The target is a SnoaL-like domain-containing protein from Actinomycetes. Its binding site is a largely hydrophobic stretch of strands, bordered by a helix and by loops that carry several polar and acidic residues.

Target sequence: MTTELMEKAVRYLRRVESFDFPGMRAMCTHTATVWHNDGTGEQTIDENLEQLERMSGGGGAVALRYDITRQFQKPDEVLQQHVLHITLPDGSGAELPVAMYFRFRDGLIDRIEEYATMVRPEGGAVRDAG

The starting design is a 93-residue minibinder: MDFLERAAAFARSAIRKRGGTILRARRESENRYVILYRRDGETLVLVLERDPKNRISQKLYLKRGDELRLIAETAPGPNAAGAVINILAIVAN

Computed backbone of the complex, before any changes:
């Protein structure tokens, strides 16, 4: 059994962390699609990357880090669990548990499905009395 | 708990982490959640709205008596991470 596809899934996420949108696109088929479990529907890979670029703020203000916890592979598919860590310049952030499905065709990503939840509420920080 | 409720729960946590005190947090409709809070001597209203594609947008108002003045807003985020980023950013106002 080869680990090639699982390594590609990780590499894709490392390219997300560095906002390497051309590098991410190069890993995908021309017809690749992305779907999210929040009801927003299907996106082409180009639509998804355009939205990720806008979400990054254009100026690179947000930091994204993926902490991969589990991977499983079939001949052309990877199922992965990870935690997405989001940090803004002021140090505020969040952690999102995610399951991510990758389908490959000819060694390239042909579909991504993201199953994400939001972090459960935490107690608020108390500021000094003002 | 649907996506709007989860976004609202995250927003309440984000507000508290920035020293906000929640005065009221209530789902007003299927697609609308409203959070009234105080921070730094100001009374604020954060409105979360869900569009037909289940994406979440946010509007932040400064409340003065019965009047609301829009001071910040976001376009709908593309997914959960987008909603989180937008909420973190808007509550930093």
């Amino acid at each position: 059994m080869t680990t090639e596809l699982m390594e590609k899934a990780v590499r894709y996420l490392r390219r997300v962390e560095s906002f390497d949108f051309p590098g991410m696109r190069a890993m995908c088929t021309h017809t690749a699609t992305v779907w999210h479990n929040d009801g927003t529907g299907e996106q082409t890979i180009d639509e998804n990357l355009e939205q990720l670029e806008r979400m990054s703020g254009g100026g690179g203000a947000v930091a994204l880090r993926y902490d991969i916890t589990r991977q499983f592979q079939k001949p052309d598919e990877v199922l992965q669990q990870h935690v997405l860590h989001i940090t803004l310049p002021d140090g505020s952030g969040a952690e999102l548990p995610v399951a991510m499905y990758f389908r490959f065709r000819d060694g390239l990503i042909d579909r991504i499905e993201e199953y994400a939840t939001m972090v459960r509420p935490e107690g608020g920080a108390v500021r000094d009395a003002g | 708990m649907d996506f709007l409720e989860r976004a609202a729960a995250f927003a309440r946590s984000a507000i508290r982490k920035r020293g906000g005190t929640i005065l009221r947090a209530r789902r007003e409709s299927e697609n609308r959640y409203v959070i009234l809070y105080r921070r730094d001597g100001e009374t604020l209203v954060l409105v979360l709205e869900r569009d037909p594609k289940n994406r979440i947008s946010q509007k932040l108002y400064l409340k003065r008596g019965d009047e609301l003045r829009l001071i910040a807003e976001t376009a709908p985020g593309p997914n959960a991470a987008g909603a989180v980023i937008n909420i973190l950013a808007i509550v930093a106002n």

The binder meets the site mainly through two helices. Each trial compares one substitution with the parent sequence, meaning the best design up to that point. All structures and binding outcomes here are computed rather than measured.

## Trial 1: L88F

Problem: Is L88F, in the binder's second helix, predicted to be a gain-of-affinity substitution?

Solution: No, predicted affinity falls sharply. Binder L88 rests against the target's own L88 and G93, whereas the phenylalanine variant cannot be placed reliably on the target. The ring may be too bulky for a spot so near the target's backbone. Leucine stays.

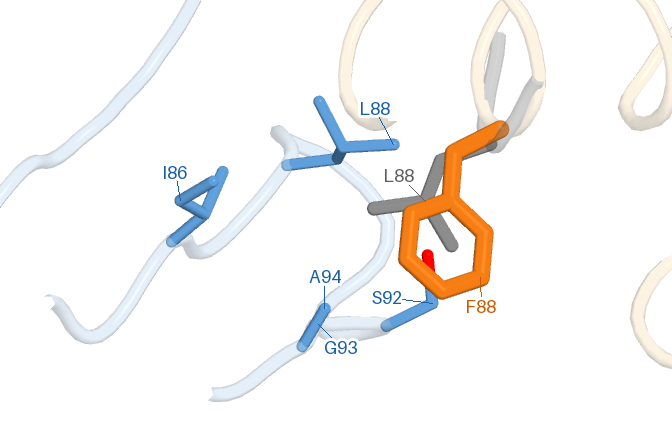
L88F, with the old side chain in gray, the new one in orange, and target residues including L88 and G93 in blue. These views use one predicted model apiece and draw its polar contacts as dashes; a bond that most other predictions lack is treated as absent in the text.

## Trial 2: F3R

Problem: Is F3R, in the first helix, predicted to strengthen or weaken binding?

Solution: It is predicted to weaken it greatly. Binder F3 lies against target D38 and M118, and with arginine no dependable complex emerges. Arginine could in principle pair with D38, but hydrophobic packing by the ring probably matters more. F3 is kept.

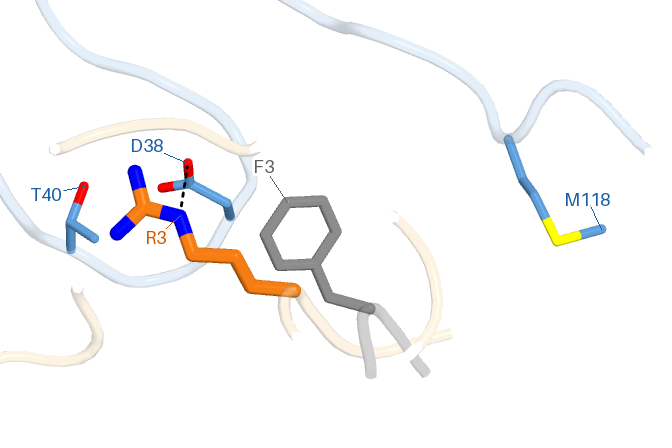
F3R beside target D38, T40 and M118.

## Trial 3: K17Y

Problem: Does K17Y, late in the first helix, improve the modelled fit at the interface?

Solution: No, predicted binding is much worse. Binder K17 only grazes target E122, G123 and A125, yet tyrosine leaves the binding mode uncertain. Such light contacts do not explain so large a loss. Lysine remains.

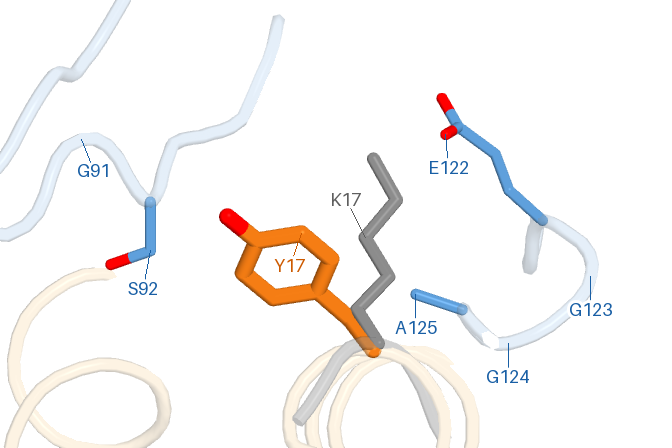
K17Y overlaid on the parent's pose, near target E122, G123 and A125.

## Trial 4: A80V

Problem: How is predicted binding affected by A80V, in the second helix?

Solution: Hardly at all. Binder A80 brushes target D38, L96, A116 and M118, while valine packs against A116, T117 and M118. There seems to be room for a larger side chain but little reward for filling it, so the parent sequence keeps alanine.

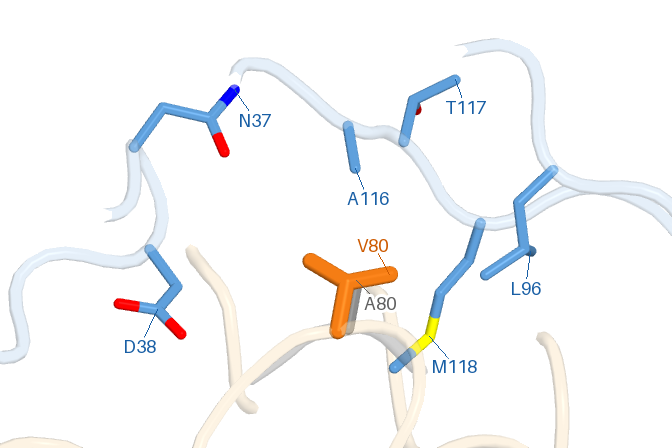
A80V with target A116, T117 and M118.

## Trial 5: K17M

Problem: True or false: relative to the parent sequence, K17M is expected to favor binding.

Solution: False; it is expected to disfavor binding. Lysine's faint contacts with target E122, G123 and A125 give way to methionine packing against A61, V62, L88 and P89, with the binder in a different pose. Lysine may help specify the original arrangement, and it is retained.

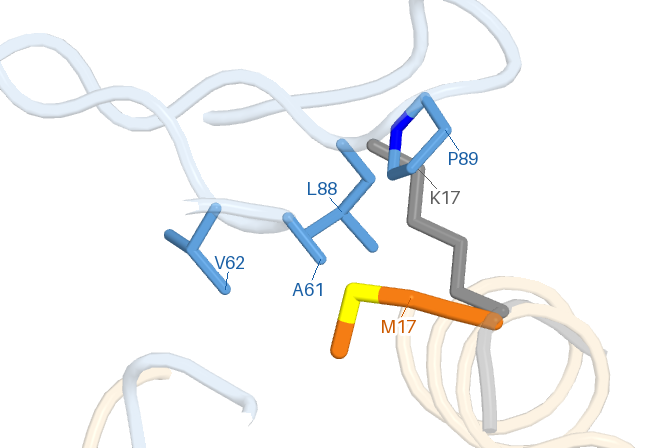
K17M with target A61, V62, L88 and P89, the parent binder overlaid on the variant's pose.

## Trial 6: A81M

Problem: Should A81M, in the second helix, be expected to bind worse than the parent sequence?

Solution: No, it is predicted to bind better. Binder A81 scarcely reaches target M55, L84, I86 and L96, but methionine settles against L52, L64, L84 and I86. Its long, flexible side chain probably fills a hydrophobic hollow that alanine leaves empty. The gain comes despite binder R55 losing contact with target T40, and binder I85 with target M55. A81M is carried forward.

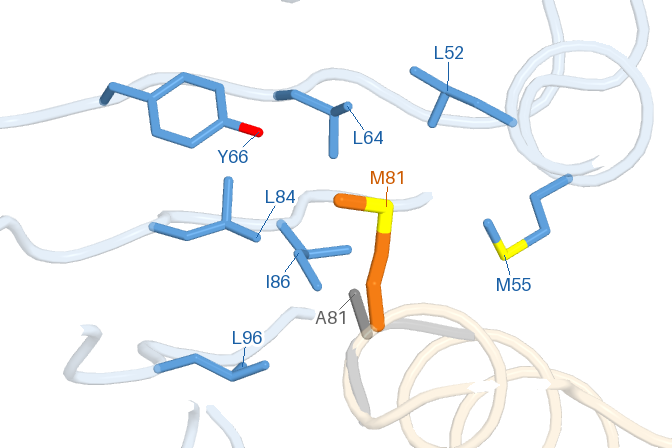
A81M among target L52, L64, L84 and I86.

## Trial 7: R18K

Problem: Does R18K, in the first helix, bring a gain in predicted affinity?

Solution: No, it reduces predicted affinity. Both side chains form a salt bridge with target D90, and the variant even adds a hydrogen bond from the backbone of binder P78 to target T40. The contacts leave the loss unexplained, though arginine's broad guanidinium group may suit the carboxylate better. R18 stays.

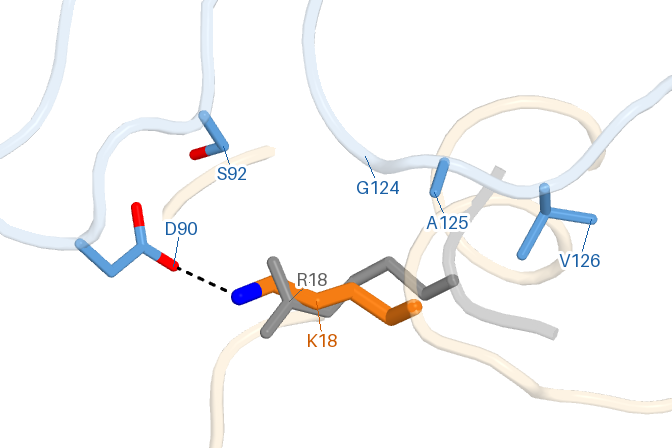
R18K near target D90, S92 and V126.

## Trial 8: P78S

Problem: Is P78S, in the loop before the second helix, predicted to strengthen or weaken binding?

Solution: It is predicted to strengthen it. Proline simply leans on target Q51, whereas serine hydrogen-bonds to it. Elsewhere, binder R6 gains a hydrogen bond to the backbone of target N37, and binder N54 loses one to the backbone of target D38. A hydroxyl plausibly matches the glutamine amide better than a nonpolar ring does. P78S joins A81M in the parent sequence.

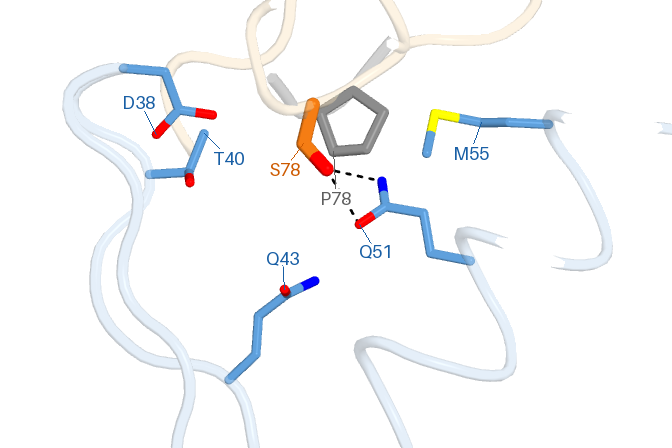
P78S with target T40, Q51 and M55.

## Trial 9: R6L

Problem: Does R6L, in the first helix, improve modelled complementarity with the target?

Solution: No, predicted binding worsens markedly. Arginine's hydrogen bond to the target N37 backbone disappears, and leucine only skims target T117, M118 and R120. The pose shifts, bringing binder A7 against target M118 and letting binder N79 hydrogen-bond to target H36, while binder A80 leaves M118. These exchanges apparently cannot replace a polar anchor, and leucine is not adopted.

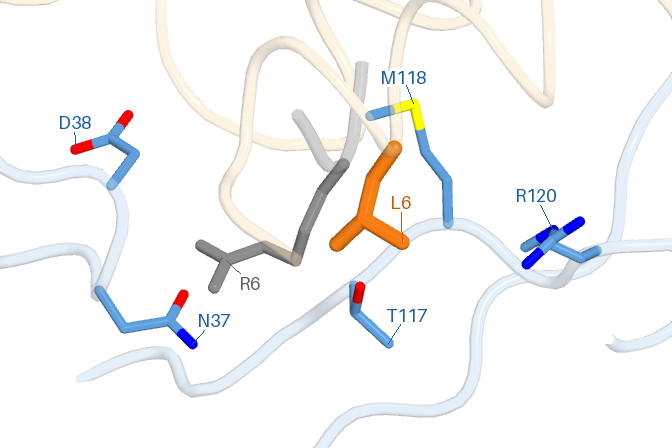
R6L near target N37, T117, M118 and R120.

## Trial 10: R6V

Problem: What does R6V do to predicted binding?

Solution: It lowers it greatly. Valine makes nonpolar contact with target M118, but its side chain cannot reproduce the hydrogen bond to target N37. Together with leucine's result, this suggests that the position needs a hydrogen-bonding group. The parent sequence is unchanged.

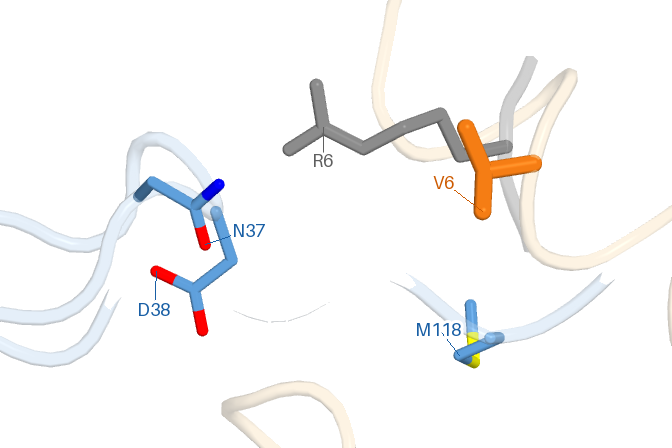
R6V beside target N37, D38 and M118.

## Trial 11: R18H

Problem: True or false: R18H is predicted to bind more favorably than the parent sequence.

Solution: False; it is predicted to bind less well. The salt bridge to target D90 is lost, and histidine makes only glancing contact with target S92 and G124. Shorter and mostly uncharged, it is probably a poor partner for the aspartate. Arginine is kept, having outperformed both lysine and histidine.

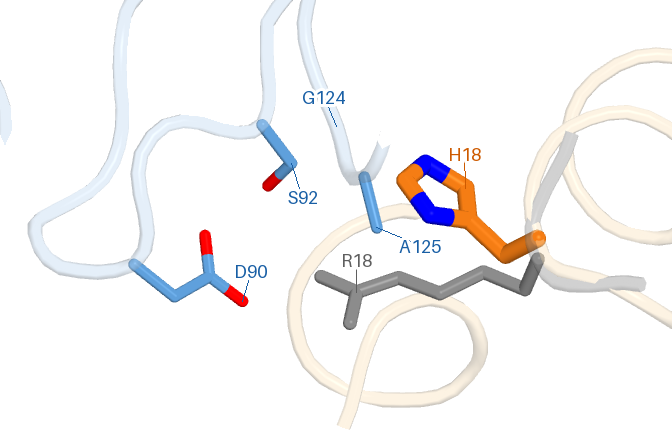
R18H with target D90, S92 and G124.

## Trial 12: G82L

Problem: Is G82L, in the second helix, expected to bind worse than the parent sequence?

Solution: No, predicted binding is about the same. Glycine hardly meets target M55, while leucine lies against Q51 and M55. Binder F3 and A7 gain contacts with target G39 and M118, respectively, and binder R6 trades its bond to target N37 for a salt bridge with D38. However, binder N54 parts from target T40, and binder N79 loses its backbone hydrogen bond to target D38. Gains and losses may cancel, and glycine stays.

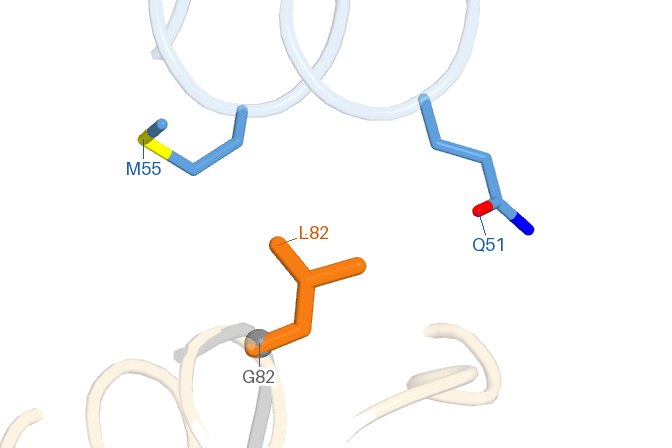
G82L beside target Q51 and M55.

## Trial 13: K17A

Problem: Is K17A expected to be a gain-of-affinity substitution?

Solution: No, computed affinity drops steeply. In the current parent, binder K17 lightly touches target P121, G123 and G124. With alanine, the binder sits differently and this position meets target P89. Tyrosine, methionine and alanine all disturb the pose, hinting that lysine's charge matters in a way its contacts do not reveal. K17 remains.

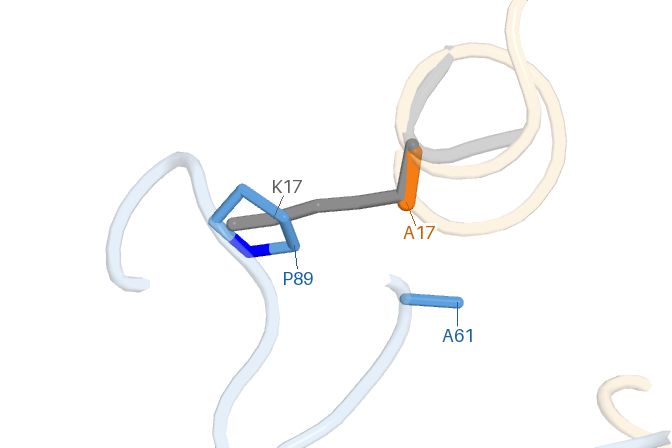
K17A with target A61 and P89, the parent binder overlaid on the variant's pose.

## Trial 14: F10M

Problem: Does F10M, in the first helix, strengthen or weaken modelled binding?

Solution: It weakens modelled binding severely. Binder F10 spans target A94, M118 and P121, while methionine keeps only M118. Binder R6 loses its bond to target N37, and binder N54 its hold on target G39, although binder N79 gains a hydrogen bond to target Q51. The broad ring likely covers this surface better than a thin, flexible chain can. F10 is retained.

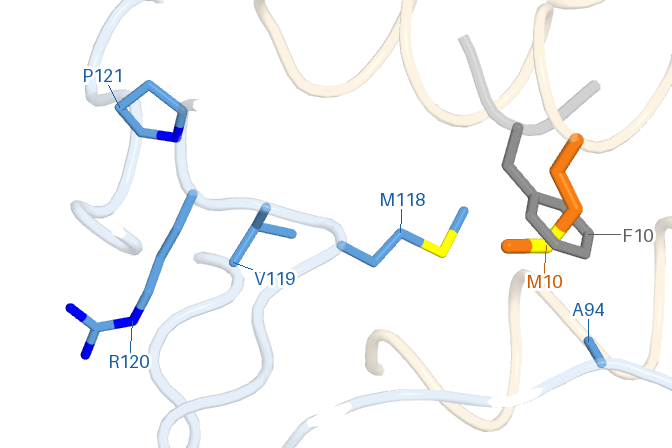
F10M among target A94, M118 and P121.

## Trial 15: V84K

Problem: Does V84K, in the second helix, make the modelled interface more complementary?

Solution: No, predicted binding is far worse. Binder V84 nestles among target I86, L96 and M118, and the lysine variant yields no trustworthy placement. Burying a long, charged side chain among these nonpolar residues is probably too costly. Valine stays.

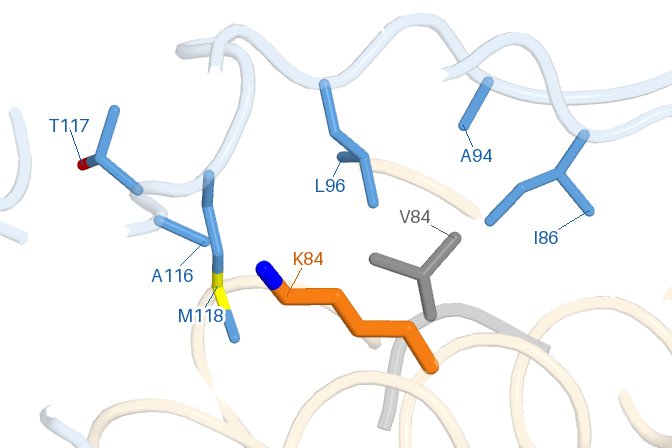
V84K with target I86, L96 and M118.

## Trial 16: R6E

Problem: How is predicted binding affected by R6E?

Solution: Positively. In place of arginine's bond to the target N37 backbone, glutamate hydrogen-bonds to target T117 and the backbone of M118. Binder A7 also gains contact with target M118, and binder M81 with target M55. Since both arginine and glutamate outperform leucine and valine, hydrogen bonding seems to matter more here than positive charge. R6E enters the parent sequence.

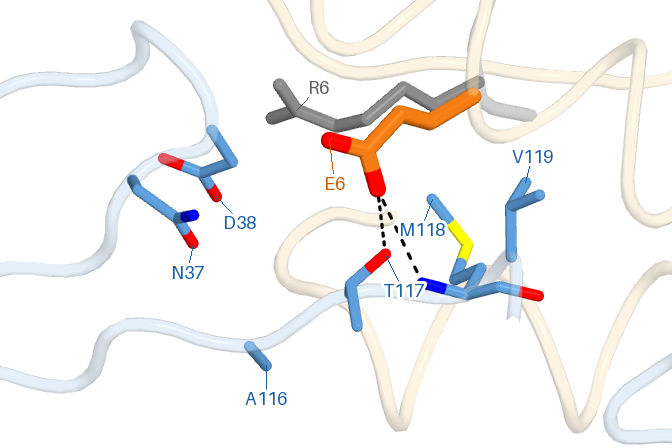
R6E near target N37, T117 and M118.

## Trial 17: F3M

Problem: True or false: compared with the parent sequence, F3M is predicted to favor binding.

Solution: False; it is predicted to disfavor binding strongly. Methionine touches target D38 and M118, just as phenylalanine does. Binder E6 gains packing against target M118, while binder N54 and M81 lose theirs against target T40 and M55, respectively. These changes do not readily explain so large a loss, but the results for both arginine and methionine suggest that the rigid aromatic ring matters. F3 is kept.

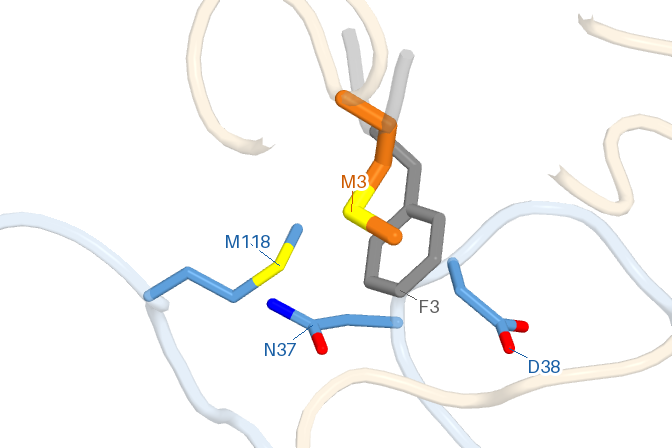
F3M beside target N37, D38 and M118.

## The best design and its lessons

The best design combines R6E, P78S and A81M. It has a confidently modelled interface and is predicted to bind far better than the starting design.

Final sequence: MDFLEEAAAFARSAIRKRGGTILRARRESENRYVILYRRDGETLVLVLERDPKNRISQKLYLKRGDELRLIAETAPGSNAMGAVINILAIVAN

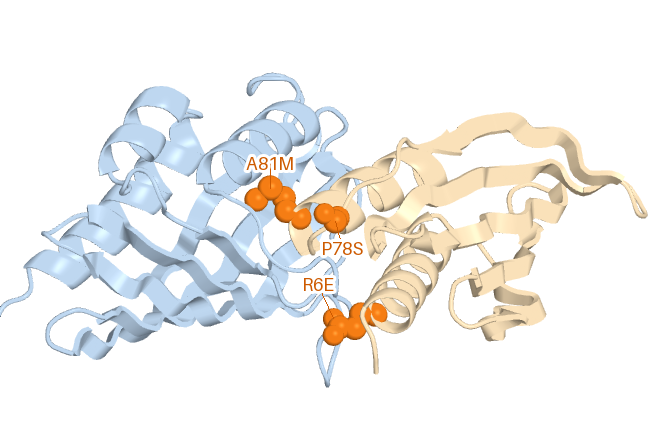
The final complex, with the target in pale blue, the binder in pale orange, and the side chains from R6E, P78S and A81M as orange spheres.

The predictions favor a hydrophobic center built on the binder's second helix. A long nonpolar side chain, M81, reaches target L52, M55, L64, L84 and I86. Compact binder V84 fits against target I86, L96 and M118, and binder L88 covers target L88 and G93. On the first helix, aromatic rings are preferred at positions 3 and 10, both of which contact target M118.

Around that center, the predictions favor specific polar partners: glutamate at binder position 6 for target T117 and the M118 backbone, arginine at 18 for target D90, and serine at 78 for target Q51. Lysine is preferred at 17, where it rests against target V126 in the final model.

The changes to avoid, according to the predictions, are a lysine buried at 84, a bulky ring at 88, leucine or valine at 6, loss of the ring at 3 or 10, and replacement of K17 or R18. Extra nonpolar bulk at 80 or 82 is tolerated but brings no predicted gain.